User: Which surface of the target does this 69-residue minibinder cover? The target is a bacterial barstar (barnase inhibitor) domain-containing protein.

Target: MNAPDTGKRIIIEGDAIRDIPSFYDEINRVFMAGEHWKLGQSLDALADLLYGGYGAMAGARQATILWRDIALSQAALGIETTLDFLRGRVLARSQFNGSSIAGQIAALEAGRGKTYFDIVLEVFADHPNIRFAQAPHGPDGYFHFARGAP

Starting binder: MTREERKRIRRELRAAIRALENPEIREVMEDFADDLYFSDDPEAFEEELDAARAFAREHGIELPEELRR

A model of the two together, with the target as the first chain:
Amino acid sequence: MNAPDTGKRIIIEGDAIRDIPSFYDEINRVFMAGEHWKLGQSLDALADLLYGGYGAMAGARQATILWRDIALSQAALGIETTLDFLRGRVLARSQFNGSSIAGQIAALEAGRGKTYFDIVLEVFADHPNIRFAQAPHGPDGYFHFARGAP
Amino acid sequence: MTREERKRIRRELRAAIRALENPEIREVMEDFADDLYFSDDPEAFEEELDAARAFAREHGIELPEELRR
């Protein structure tokens, strides 16, 4: 066995991610395979998963993420997907009063703001026990994920 | 409000939500917690947090001291 005894290697198949539900399907496939329940489809649930204690993150261990075809995931969780999500959330929030996400919608419509993909990456980056595998193409200073690396 | 304070507040809110037993209330509180990820501007973050506080108060949920401000 050549795997590190303190770390896990996790492969996210980016070409399986076409929208927010399929993103969480992939998260469940790779992180929750050993569990009898499934993670809910929310950013907070993702953050809780990455904090640890269950699933692939059981115990205080490091994980290295190889996110294959990450550009496809970025496109799938891009501006249009994010706008659809936020607009649905504004509608749902009218029942409970007090949502401030209208400003986030306006920023995205103006070509500014964060996509769902950007926020997912920030959630991963907020966990110091998570590392991303380096991309196989040239250095440009940002996240690079191995693309089809053998 | 700094980025580190926002991260801490999100963690505290998540812990409080995890302790909730009523699934309908937990679902609404989870939506507030999620929306905080989209509220990158400090004023927007505070407005969303205030909305979560108002909902908690309305339903008799006692939030940790750090969140009650």

Expert: It covers a mostly helical surface, where a hydrophobic patch around target L43, F85 and I119 is bordered by acidic D44, D48 and D126 and basic R89 and R93. All structures and binding outcomes here are computed, not measured.

User: Each round makes a replacement in the parent sequence, the best binder so far. Binder D34 hydrogen-bonds to the backbone of target L43 and D44 and pairs with target R89. Any binding benefit from D34→N?

Expert: Yes, a predicted benefit, so N34 enters the parent sequence. It keeps the bond to target L43 but loses the other bond and the salt bridge, so the contacts don't explain the gain.

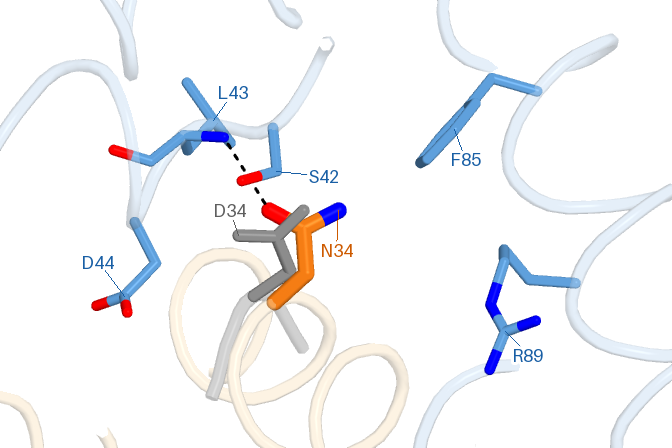
D34→N near target S42, L43, D44 and R89, with the old side chain gray, the new one orange and target residues blue. Here and below, any dashes link polar atoms that lie close in one sampled model; some don't hold up in repeat predictions, and the text doesn't count them.

User: Binder K7 touches target D126 and bonds to its backbone. Does K7→H improve binding?

Expert: No, it makes predicted binding worse. Histidine still touches that aspartate but loses the hydrogen bond, though that alone may not account for the decline.

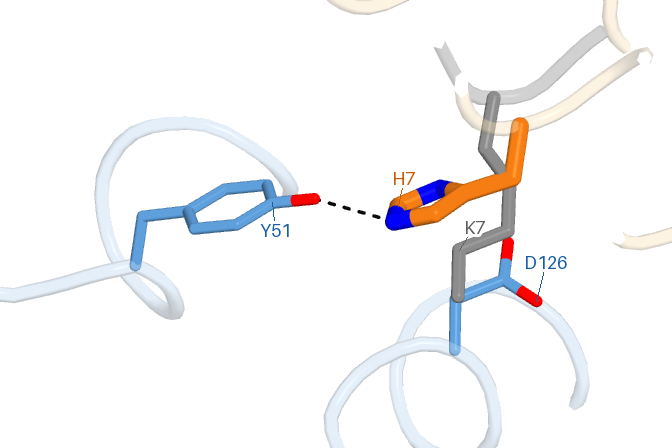
K7→H beside target Y51 and D126.

User: Binder Y37 lies against target L43, I119 and V123 and hydrogen-bonds to target D44. Is Y37→L deleterious?

Expert: Yes, strongly so in the prediction. Leucine loses target D44, and the binder shifts, bringing its E30 near that like charge. The ring and hydroxyl probably help hold the binder in place.

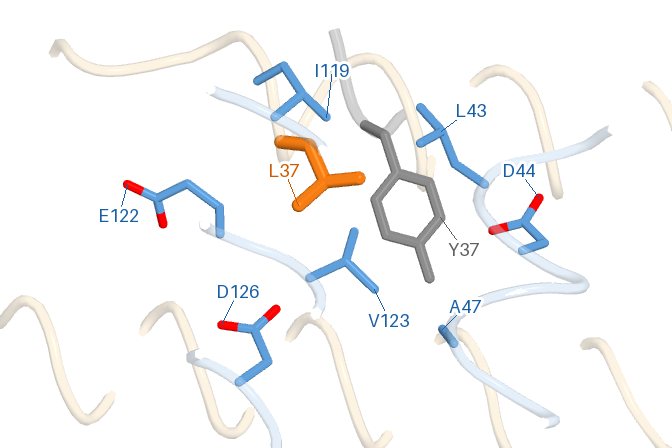
Y37→L among target L43, D44, I119 and V123.

User: Binder E48 forms a salt bridge with target R93 and hydrogen bonds with target S100. Any benefit from E48→Y?

Expert: None. It's a large predicted liability. Tyrosine contacts target S100 and Q104 but cannot supply the salt bridge, which is the likely cost.

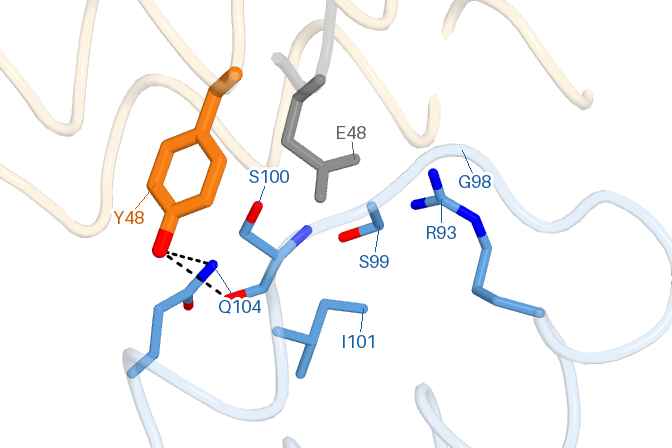
E48→Y near target R93, S100 and Q104.

User: Binder F55 rests on target F96. Does F55→D improve binding?

Expert: No, modelled binding is far worse. Aspartate finds no lasting contact, and binder V28 and F32 also lose target F96, suggesting that a small hydrophobic cluster comes apart.

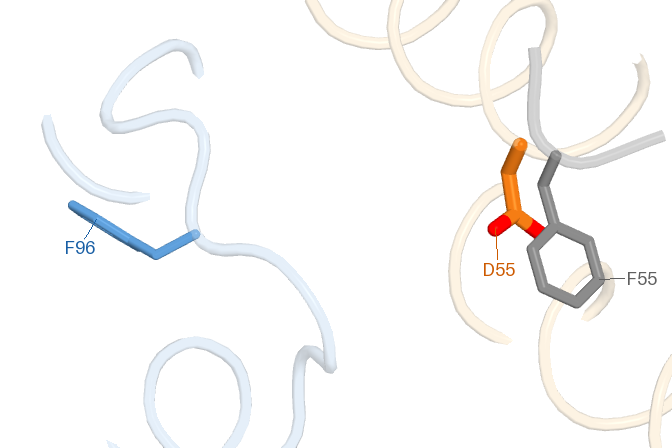
F55→D with target F96.

User: Binder D40, in a loop, pairs with target K114. Is D40→Y deleterious?

Expert: No, it is predicted to be advantageous, and Y40 is carried forward. Tyrosine fits against target Q104, G113, K114 and I119, bonding to the glutamine and to the lysine's backbone. That broader contact apparently outweighs the lost salt bridge.

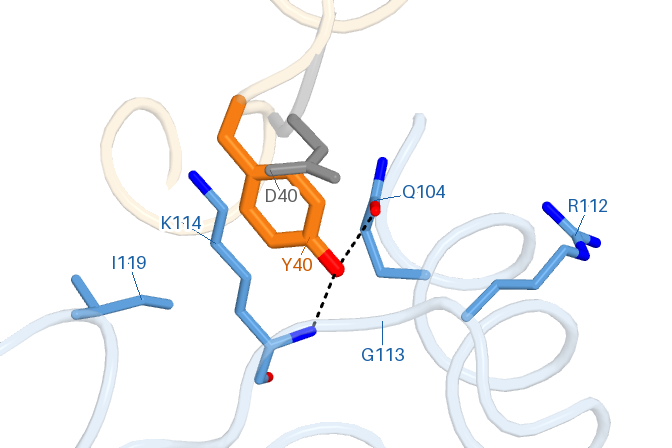
D40→Y among target Q104, G113, K114 and I119.

User: Next door, binder S39 hydrogen-bonds to target S100. Any benefit from S39→L?

Expert: None. It's a major liability in the model. Leucine gives up the bond and takes over from binder D35 in touching target I101. A small polar residue probably fits this spot better.

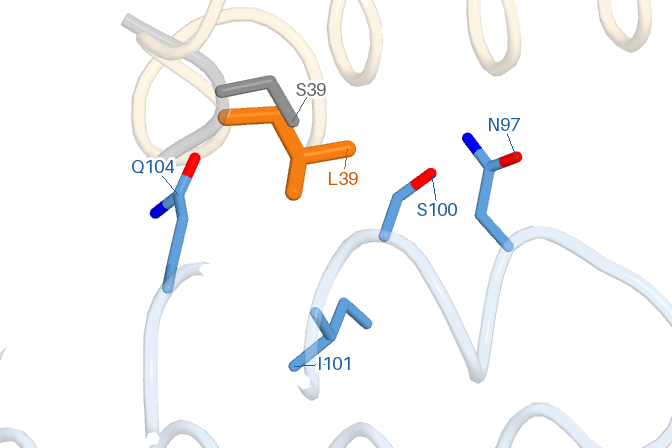
S39→L beside target S100 and I101.

User: Binder Y40 now spans target Q104, G113, K114 and I119. Does Y40→T improve binding?

Expert: No, predicted binding is worse. Threonine touches only target K114, presumably lacking the reach of the ring.

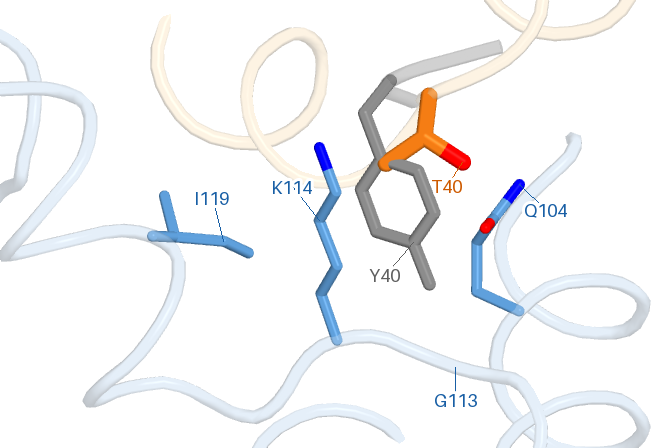
Y40→T near target Q104, K114 and I119.

User: Binder E48 still holds target R93 and S100. Is E48→I deleterious?

Expert: Yes, it is computed to be highly deleterious. Isoleucine only grazes target S100 and Q104, and binder S39 and Y40 each lose a hydrogen bond. The glutamate may steady a wider polar network.

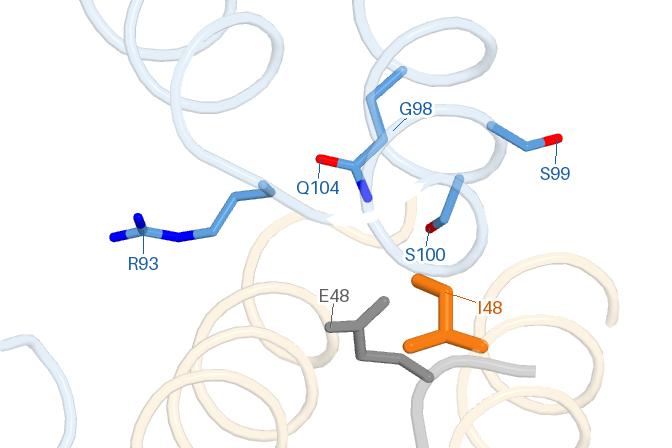
E48→I with target R93, S100 and Q104.

User: Binder D35 bridges target R89 and R93 and touches target I101. Any benefit from D35→E?

Expert: None. It's a large predicted liability, although both salt bridges survive. Binder Y40 and E48 each lose a hydrogen bond, so the extra length may disturb the surrounding fit.

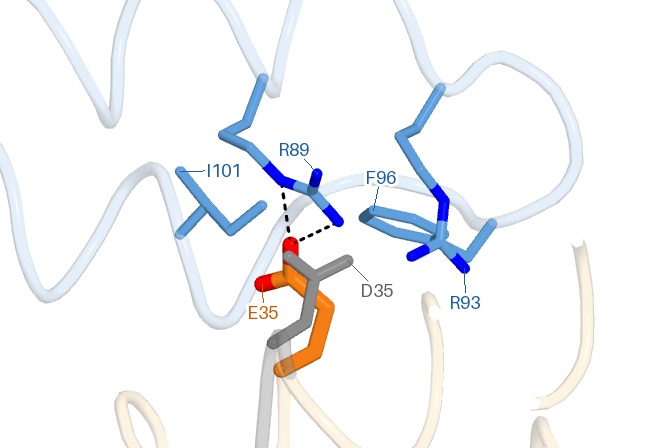
D35→E beside target R89, R93 and I101.

User: On the first helix, binder R14 pairs with target D44 and D48. Does R14→K improve binding?

Expert: No, it weakens modelled binding. Lysine touches both but forms a salt bridge only with target D48. Arginine's broad charged head seems better at spanning two acids.

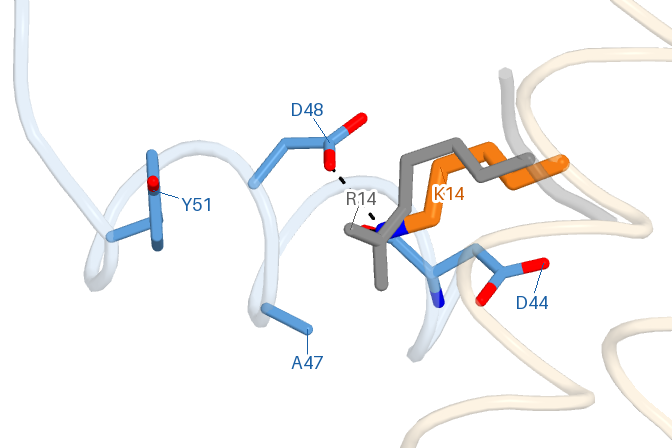
R14→K near target D44 and D48.

User: Back at binder S39, with its bond to target S100, is S39→Y deleterious?

Expert: Yes, deleterious by prediction. Tyrosine bonds to the backbone of target S100 and I101, but binder D35, Y40 and E48 each lose a contact. As with leucine, bulk may crowd the neighbours.

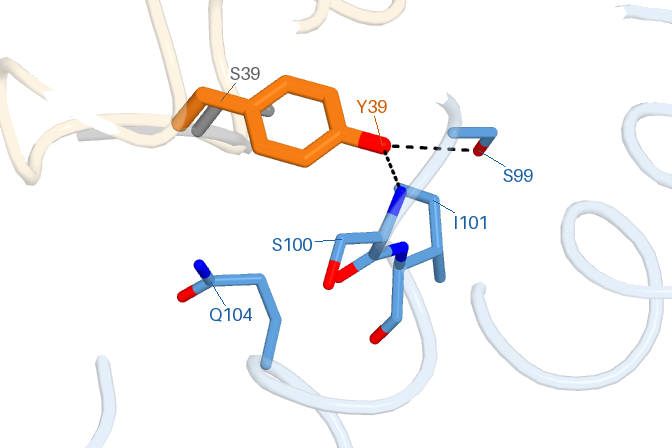
S39→Y with target S100 and I101.

User: Any benefit from E48→M, replacing the binder's partner for target R93 and S100?

Expert: None. It's a predicted liability, though milder than tyrosine or isoleucine. Methionine merely brushes target F96, S100 and I101. All three lose the salt bridge, which points to a need for the charge.

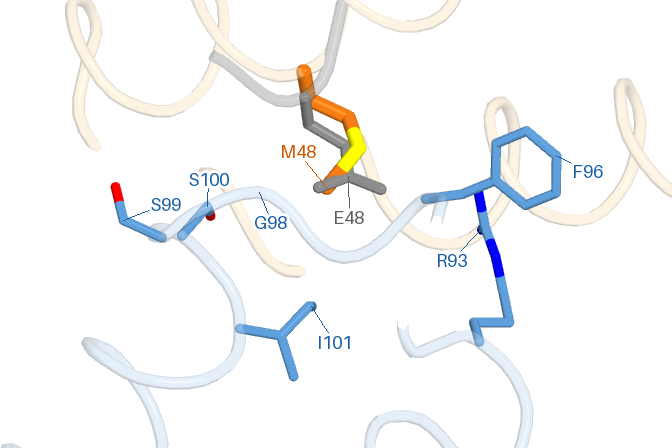
E48→M near target R93, F96 and S100.

User: Binder K7 still bonds to the backbone of target D126. Does K7→M improve binding?

Expert: No, it's roughly neutral in the model, so the parent sequence keeps K7. Methionine touches the aspartate without the bond, suggesting that the bond is dispensable and histidine's cost lies elsewhere, perhaps in its shape.

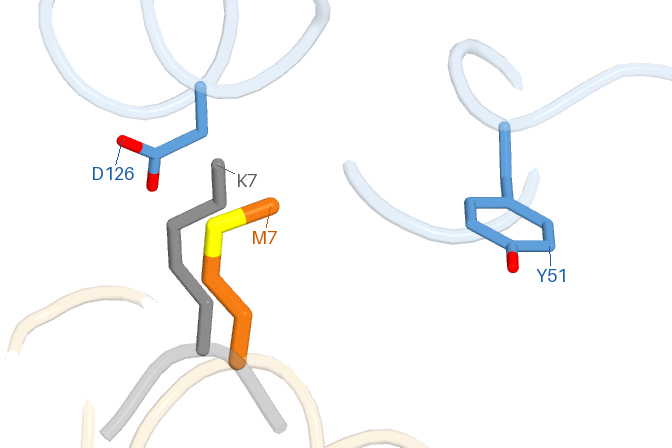
K7→M beside target Y51 and D126.

User: Is D35→L deleterious, given that this binder aspartate pairs with target R89 and R93?

Expert: Yes, the predicted harm is large. Leucine lies against both arginines without balancing their charge. Binder D31 picks up the salt bridges, but apparently cannot compensate.

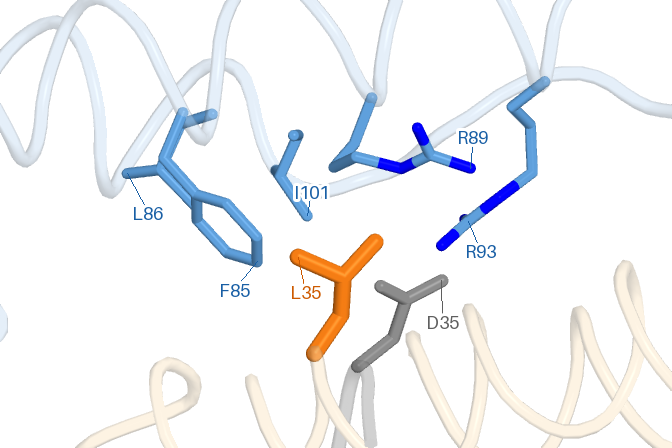
D35→L among target R89, R93 and I101.

User: Binder N34 touches target S42 and bonds to the backbone of target L43. Any benefit from N34→E?

Expert: Yes, a predicted benefit, and E34 joins the parent sequence. It bonds to the backbone of target L43 and D44 and contacts target R89, which also gains a salt bridge from binder D31. The original aspartate offers the same charge and backbone bonds, so glutamate's reach may be what helps.

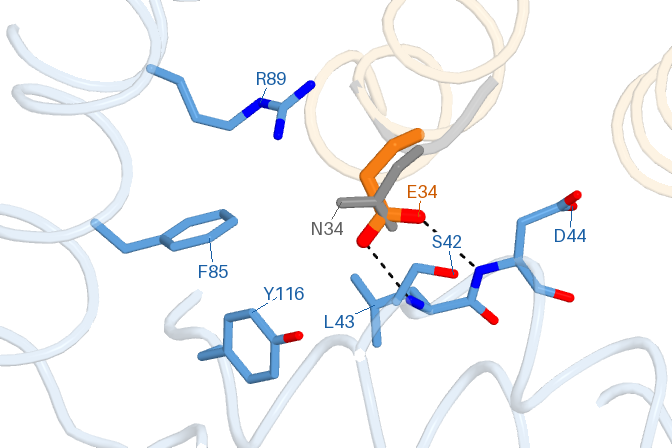
N34→E near target S42, L43, D44 and R89.

User: With binder E34 making those backbone bonds, does E34→L improve binding?

Expert: No, it makes predicted binding far worse. Leucine contacts target L43, F85 and R89, but the bonds vanish and the binder shifts. A polar tip probably anchors this helix.

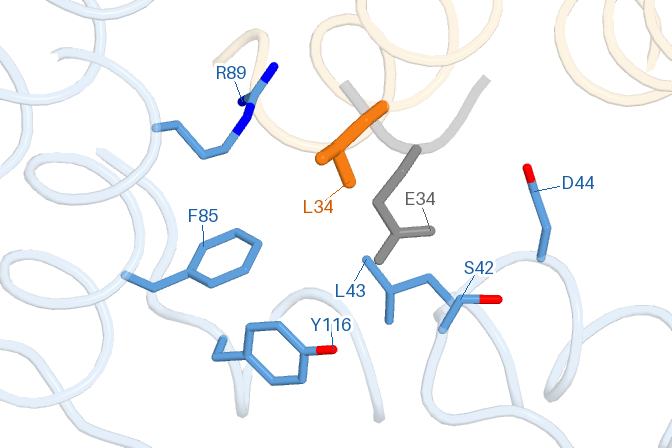
E34→L beside target L43, F85 and R89.

User: Binder R10 forms a salt bridge with target D126. Is R10→N deleterious?

Expert: No, it is predicted to be neutral, and R10 stays. Asparagine loses the bridge and only skims target D44, so that pairing seems to contribute little.

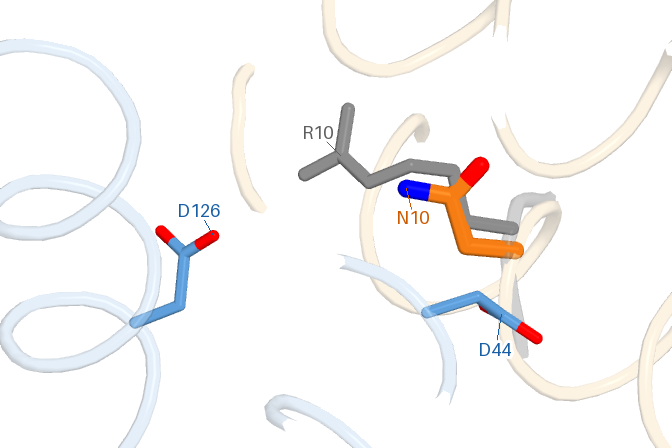
R10→N with target D44 and D126.

User: Which design is best overall?

Expert: The one carrying D34→E and D40→Y, with a confidently modelled interface and far better predicted binding than the start: MTREERKRIRRELRAAIRALENPEIREVMEDFAEDLYFSYDPEAFEEELDAARAFAREHGIELPEELRR

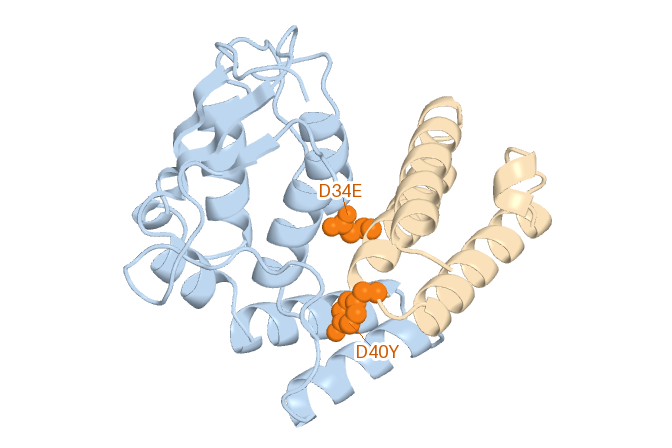
The final complex, with the target pale blue, the binder pale orange and side chains that differ from the start as orange spheres.

User: What does this target want from a binder?

Expert: The predictions favor aromatics on and around its hydrophobic patch: tyrosine at binder positions 37 and 40, where it both packs and hydrogen-bonds, alongside binder F38, which no round tests. They also favor keeping binder F55 over an aspartate, although its contact with target F96 is not evident in the final complex.

Around that core, they favor charges with the proper reach. Binder E34 meets the backbone of target L43 and D44, the shorter binder D35 pairs with target R89 and R93, binder E48 holds target R93 and S100, and binder R14 spans target D44 and D48.

They disfavor hydrophobic replacements at binder positions 34, 35 and 48, bulk in place of serine at 39, and smaller side chains at 37 and 40. Even swaps that preserve charge are costly at 14 and 35. Binder positions 7 and 10 look more tolerant, apart from histidine at 7.